# Designing a minibinder for a RidA family protein

The target is a RidA family protein from Streptomyces sviceus.

Target sequence: MSELTRIPAPDGVAPAAQYSHVVLGRGRFVAVSGQVAVDEDGKVVGEGDAAAQARQVFENLRRCLAAAGATFDEVLKLTYFVTDMAHLPAIRAARAAHIPDARLPAGDRGVRRGGRVNRRPQQARGA

Starting binder: DEDDDEEEEAILAEFDSFDELFEFVVDKIEEKLGEELDEDQRDIIRDALLNELFVSGPDVITESDIEQLVRKLVLFFSKKGSVFIQMWVMVIN

Predicted structure:
Amino acid sequence: MSELTRIPAPDGVAPAAQYSHVVLGRGRFVAVSGQVAVDEDGKVVGEGDAAAQARQVFENLRRCLAAAGATFDEVLKLTYFVTDMAHLPAIRAARAAHIPDARLPAGDRGVRRGGRVNRRPQQARGA
Amino acid sequence: DEDDDEEEEAILAEFDSFDELFEFVVDKIEEKLGEELDEDQRDIIRDALLNELFVSGPDVITESDIEQLVRKLVLFFSKKGSVFIQMWVMVIN
């Protein structure tokens, strides 16, 4: 059983509650296409319901991992894009069903349709 | 029949640069949404497109791959969408 090395809070770096600052591994790198809340027929699941959408997205991610012969234990990084930052708790709840806090990957987040990214530092893009 | 040819293999070969492909993708999304995208949305598209090129490889990404990305982002930016998540994996075995 192989495992990644996680360094949640390196010396001199402020701790993060929702991700590990560093995740290390050796092996085959696999990037997974961005997932949206559609089912296997391409139909939207959870329209207007961020929690339901997050649950569907994580199920889609799980299926992508399985196709690569992997589980959430092998995830280096998750990048979250949301239409509203208020949806992040729902995403974190859906993630918790698959990833315990002790095994959080590296993470980042982007922001949102039509909204401004104006109340915070904007260097969360791509993650 | 030649207009309906599906032998196109790598879409990036039809563009002079990443920026040209990026603007093409933006244009397609704007067309489907019926509205112009702001800079924050364009940044998301840029990140997502770079990820897709990384997933498929720039020499093998196809028009079909780009069309699927466009559909996902149109959904995400519409009133129906809320969540779009990308994932990187290290398969050790």

All structures and binding outcomes here are computed, not measured.

Variant 1. The binder receives K72Y, I85F and I92M. K72 hydrogen-bonds to the backbone of target G34, I85 sits among target V57, F58, L61 and Y80, and I92 touches target S2, E3 and L4. Predicted binding deteriorates, and the starting design stays. Y72 loses the hydrogen bond, F85 additionally reaches target I91, and M92 shifts toward target R26. No single swap can be blamed.

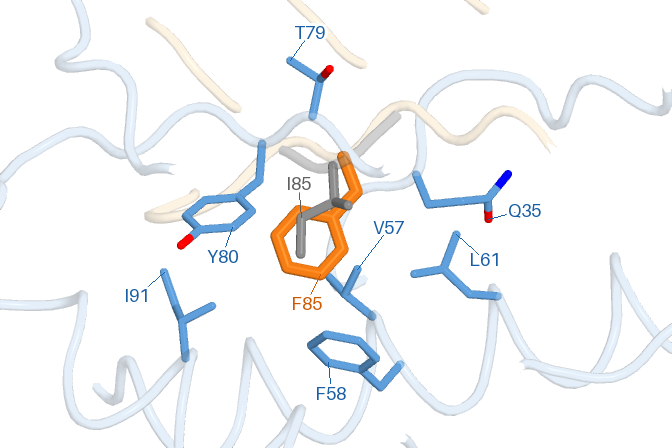
I85F near target V57, F58, L61 and Y80, with the old side chain gray, the new orange and target residues blue. In every panel, a dashed line is a polar contact in that particular model; some don't hold up in repeat predictions, and the text doesn't count them.

Variant 2. M90R replaces a methionine in the binder's strand that lies against target L4, G25 through F29, and L76. With it introduced, predicted affinity falls. Arginine keeps the backbone pairing with target E74 but otherwise touches only L76, so lost packing is a plausible cause.

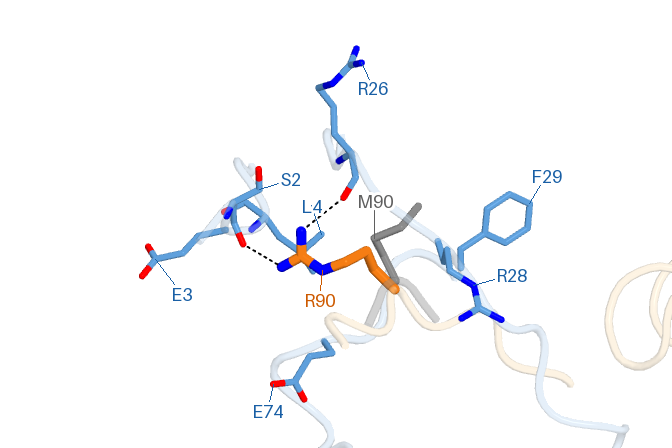
M90R near target L4, R26, F29 and E74.

Variant 3. D47E, S82L and Q86I come together. Binder D47 and Q86 both touch target F81, while loop residue S82 meets target A50, Q53 and T83. The variant looks like a better binder in the prediction, and all three swaps are carried forward. Positions 47 and 86 keep their partners, and L82 adds target G48 and H87. Leucine may fill space that serine leaves empty, though its contribution is not isolated.

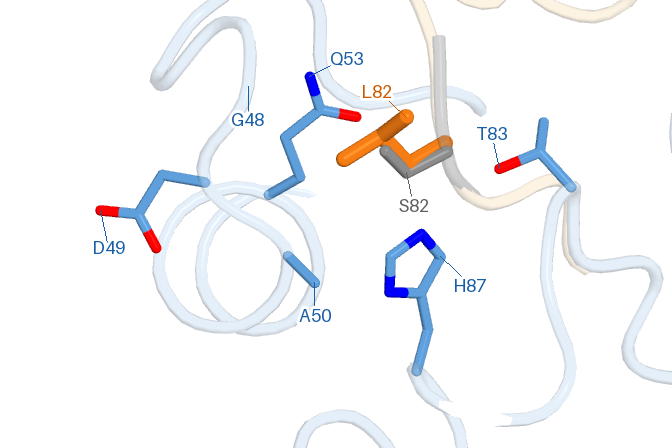
S82L near target G48, A50, Q53 and H87.

Variant 4. The swaps are D1S, F84Y, V89A and M90P. D1 has no steady contact, F84 touches target G34, Q35 and F81, V89 meets target V30, L65 and E74, and M90 spans target L4 to L76 across its broad patch. The variant is predicted to lose affinity. Y84 and A89 touch less of the target, and P90 loses its backbone bond to E74. Proline has no amide hydrogen to donate for strand pairing, making it a likely suspect.

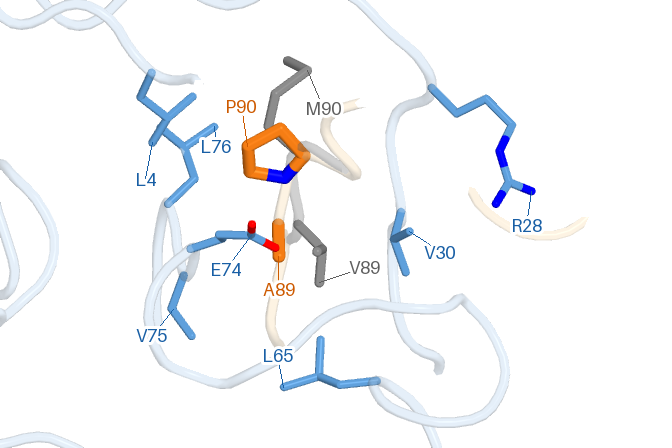
M90P and V89A near target V30, L65, E74 and L76.

Variant 5. M90R returns, now on the design from variant 3, where methionine covers the same target patch. Predicted binding deteriorates. Arginine keeps much of that patch this time and hydrogen-bonds to the backbone of target S2, but binder W88 loses target F29, A31 and K77. The cost may lie in disturbing this neighbor.

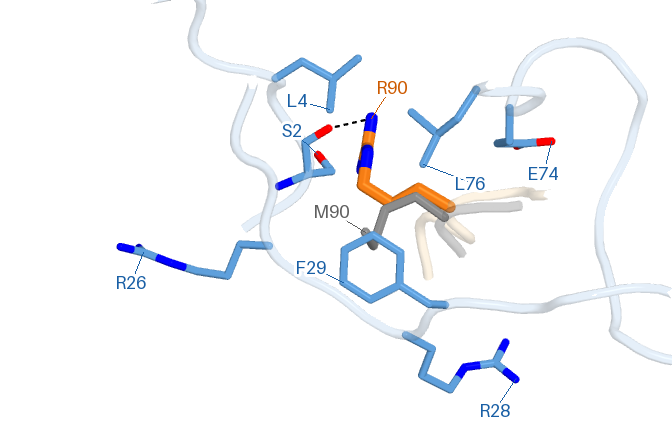
M90R near target S2, L4, R26 and L76.

Variant 6. M87A shortens a strand residue nestled among target V32, L61, L65, V75 and L78. With this swap, computed affinity falls. Alanine only grazes the pocket, and the backbone bond to V32 disappears. A methyl group is probably too small to fill this hydrophobic space.

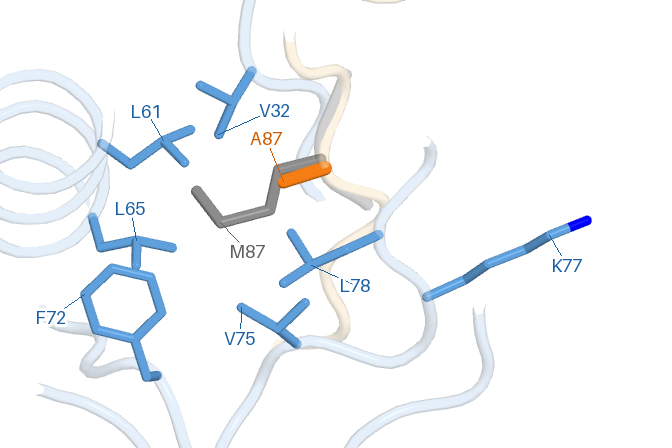
M87A near target V32, L61, L65, V75 and L78.

Variant 7. The binder takes Q41M, K79N, I86K and M87F. Q41 grazes target G114, K79 touches target T83, I86 lies against target F81, and M87 fills its pocket. The variant looks like a far worse predicted binder than the best design so far. No reliable bound arrangement emerges, so contacts cannot explain the result. A rigid ring at 87 or a charge at 86 might fit poorly.

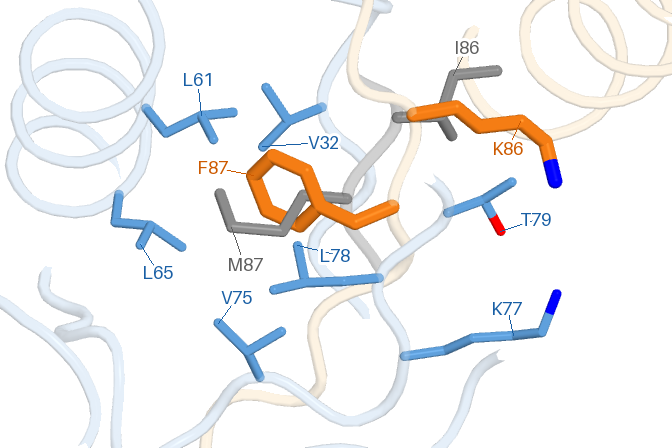
M87F and I86K near target V32, L61, L78 and T79.

Variant 8. L82F, F84I, V89I and M90L alter the strand and its preceding loop. L82 meets target A50 and H87, while F84, V89 and M90 pair with the backbones of target F81, V30 and E74. The variant is predicted to lose much of its affinity. Those three pairings vanish, and the new strand residues make only glancing contact. Together, the swaps appear to unseat the strand.

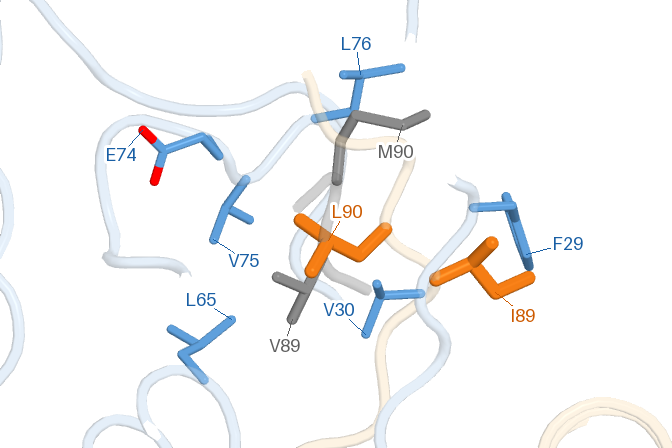
M90L and V89I near target F29, V30, E74 and L76, with the old binder overlaid on the new pose.

Variant 9. V89A alone trims the valine touching target V30, L65 and E74. Predicted binding improves, and the swap is kept. Alanine retains only the backbone bond to V30, so the contacts do not explain the gain. A smaller side chain may let the strand settle more comfortably.

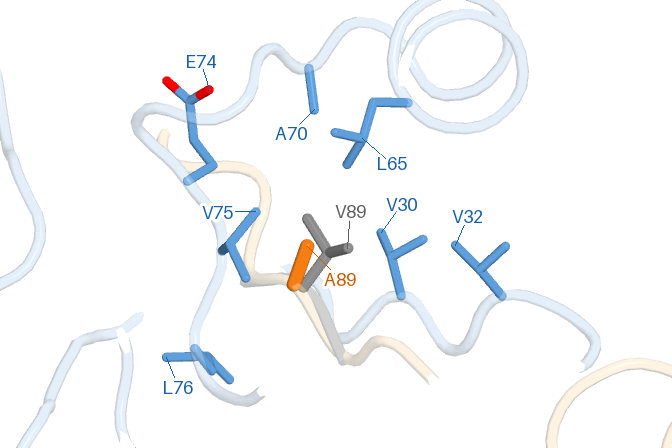
V89A near target V30, L65 and E74.

Variant 10. The swaps are E39R, E52S, K79N and I86F. E39 has no steady contact, E52 hydrogen-bonds to target S33, K79 touches target T83 and R113, and I86 meets target F81. With these introduced, predicted affinity falls. F86 adds packing against target G34 and T79, but S52 makes no lasting contact and N79 loses R113. These losses may outweigh the added packing.

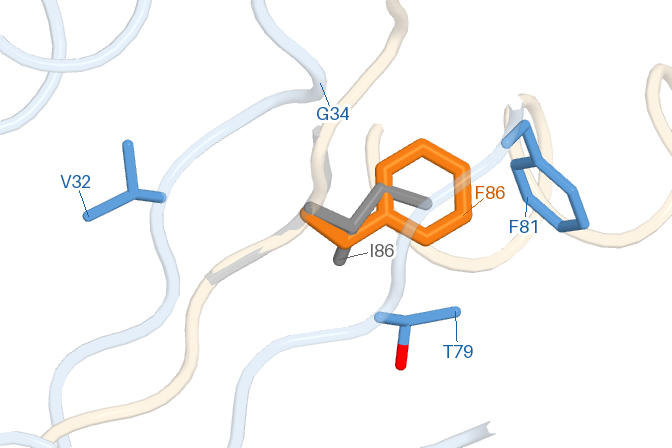
I86F near target G34, T79 and F81.

Variant 11. K72V replaces a helix lysine that hydrogen-bonds to target S33 and G34 and touches V36. In the prediction, the variant looks neither better nor worse than the best design so far, and it is not adopted. Valine keeps only the V36 contact, suggesting that the lysine's hydrogen bonds contribute little overall.

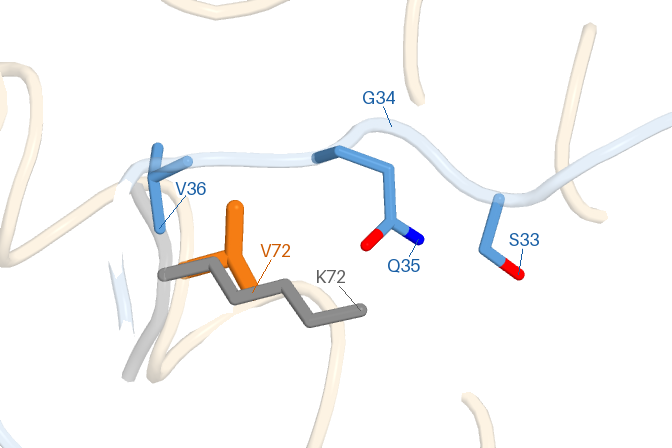
K72V near target S33, G34 and V36.

Variant 12. D40E lengthens an acidic helix residue beside target G114 and G115. The variant keeps its predicted affinity, and D40 stays. Glutamate merely brushes target R113 and G115, and this loop seems indifferent to the extra length.

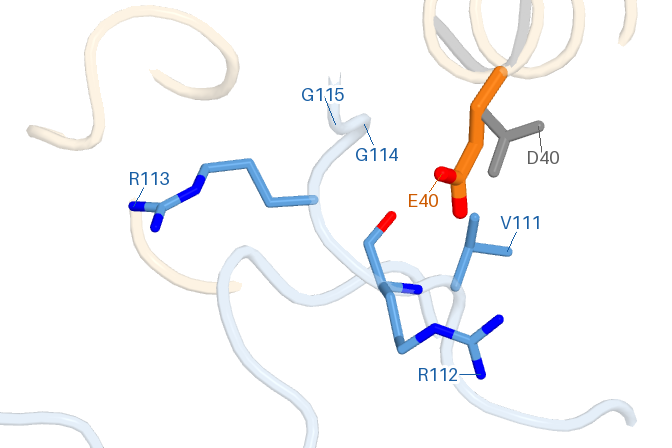
D40E near target R113, G114 and G115.

Variant 13. M87W puts tryptophan where methionine meets target V32, L61, L65, V75 and L78. Predicted binding deteriorates sharply. The ring keeps these partners and adds target F58, F72 and I99, yet touching more need not mean fitting better. It probably crowds a pocket suited to a slender, flexible chain.

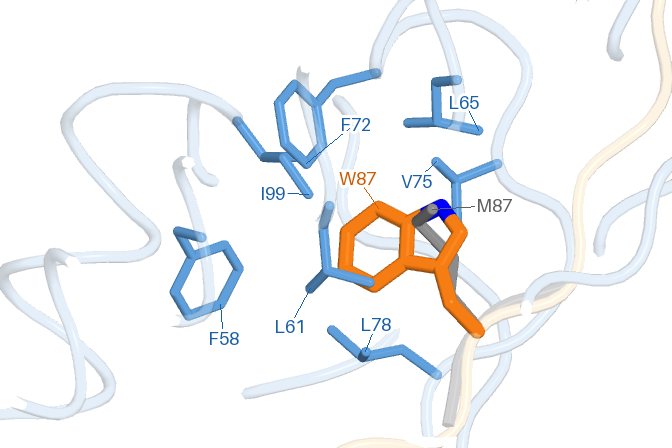
M87W near target F58, L61, F72 and I99.

Variant 14. I92P changes a residue just past the binder's strand that touches target S2, E3 and L4. With it introduced, predicted affinity rises, and the swap is carried forward. Proline keeps only E3, while binder A89 gains target E74. Stiffening the strand's exit may help, though the contacts do not establish this.

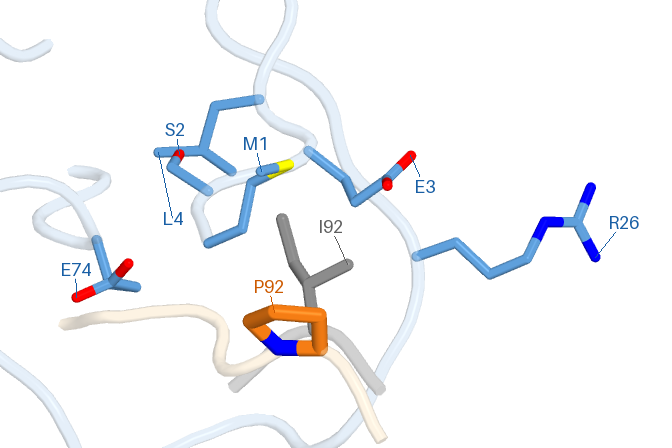
I92P near target S2, E3 and L4.

Variant 15. The binder receives E47M, V55I, L75W and K80V. Its E47 touches target F81, V55 meets target A31 and V32, L75 lies against target V44, and K80 bonds through its backbone to target Q53. The variant looks like a worse predicted binder than the best design so far. I55, W75 and V80 all gain contacts, but binder E52 loses its hydrogen bond to target G34. The added bulk may nudge the helices out of place.

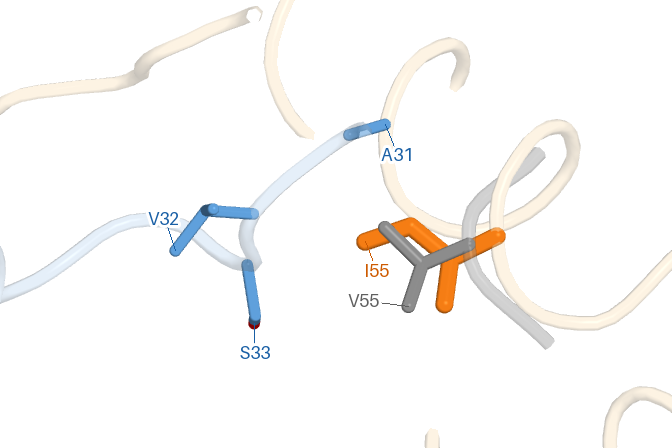
V55I near target A31, V32 and S33.

Variant 16. F76L, K79G and M87A shrink three side chains. F76 covers target F81, V82 and T83, K79 touches T83, and M87 occupies its pocket. The variant is predicted to lose affinity. L76 keeps only T83, G79 has no steady contact, and A87 keeps only target V32. As in variant 6, the emptied pocket could account for the loss.

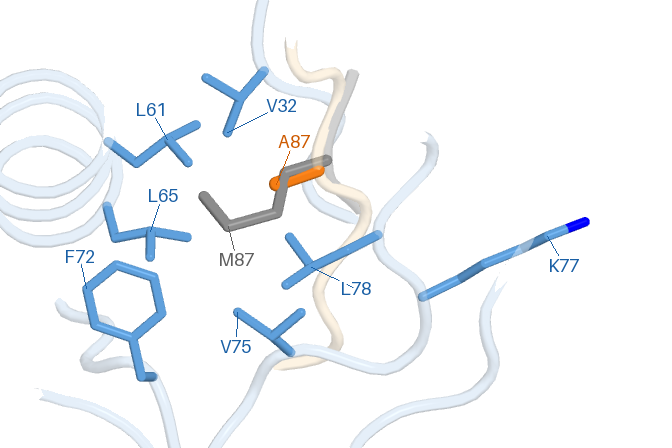
M87A near target V32, L61, L65 and L78.

Variant 17. K80L changes a loop residue whose backbone hydrogen-bonds to target Q53. Predicted binding remains comparable, and lysine stays. Leucine preserves that bond and adds contact with target E47, suggesting that the side chain matters little here.

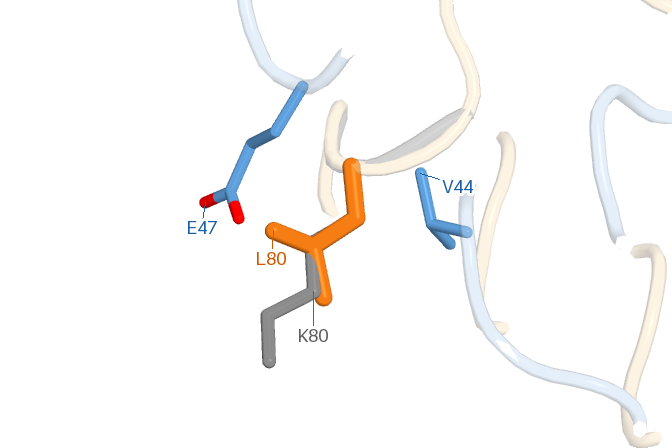
K80L near target V44 and E47.

Variant 18. F54W enlarges a helix residue resting against target F29 and A31. With it introduced, computed affinity holds steady, and the swap is not kept. Tryptophan touches only F29, so a larger ring seems to offer nothing extra.

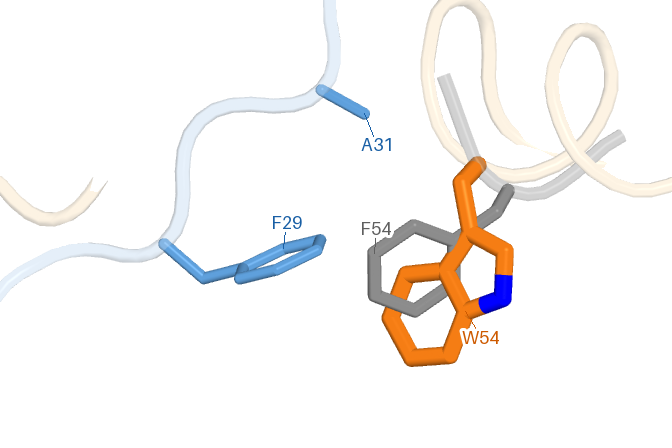
F54W near target F29 and A31.

Variant 19. The swaps are D40I, F54L, F84Y and M90R. D40 now has no steady contact, F54 touches target F29 and A31, F84 meets target G34, Q35 and F81, and M90 covers its usual patch. The variant looks like a better predicted binder than the best design so far, and all four swaps are kept. I40 reaches target R113, L54 only grazes A31, and Y84 trades Q35 for target V36. R90 forms a salt bridge with target E74 and a hydrogen bond to the backbone of target R26. Arginine fared worse alone in variants 2 and 5, so either the neighboring A89 and P92 now accommodate it or the other swaps offset its cost.

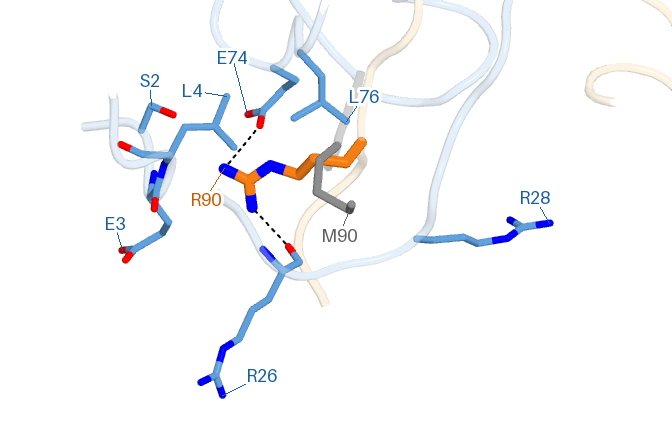
M90R near target L4, R26, E74 and L76.

Variant 19 is the best design overall, predicted to bind far better than the start, with a confidently modelled interface. It carries D40I, D47E, F54L, S82L, F84Y, Q86I, V89A, M90R and I92P.

Final binder: DEDDDEEEEAILAEFDSFDELFEFVVDKIEEKLGEELDEIQRDIIREALLNELLVSGPDVITESDIEQLVRKLVLFFSKKGLVYIIMWARVPN

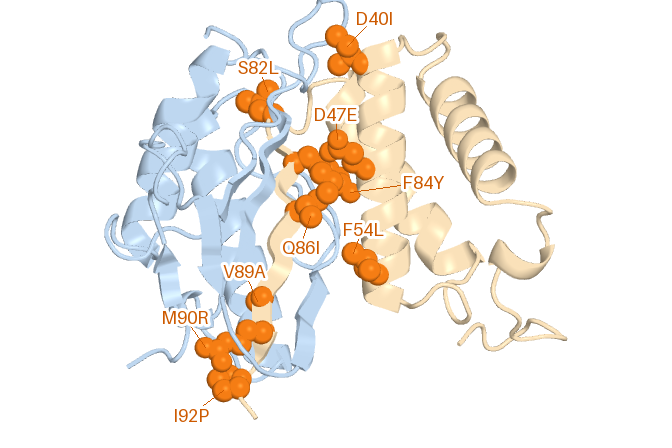
The final complex, with the target pale blue, the binder pale orange and side chains differing from the start as orange spheres.

The predictions favor a binder whose strand, residues 83 to 91, pairs with the target backbone on both sides, along R28 to Q35 and E74 to F81. Binder I85 and M87 supply hydrophobic side chains to the pocket around target L61, and W88 covers target F29, A31 and K77. Position 87 does best with flexible, medium-sized methionine, while small alanine is favored at 89 and proline at 92. Leucine at 82, isoleucine at 86, tyrosine at 84 and arginine at 90 are supported only in combination.

From the helices, the favored design places I44, E47 and F76 against target F81 and keeps E52 hydrogen-bonded to target S33 and G34. Positions 40, 54, 72 and 80 tolerate the single swaps tried. The predictions argue against emptying or overfilling the pocket at 87, against swaps that break strand pairing, and against adding bulk merely to touch more of the target.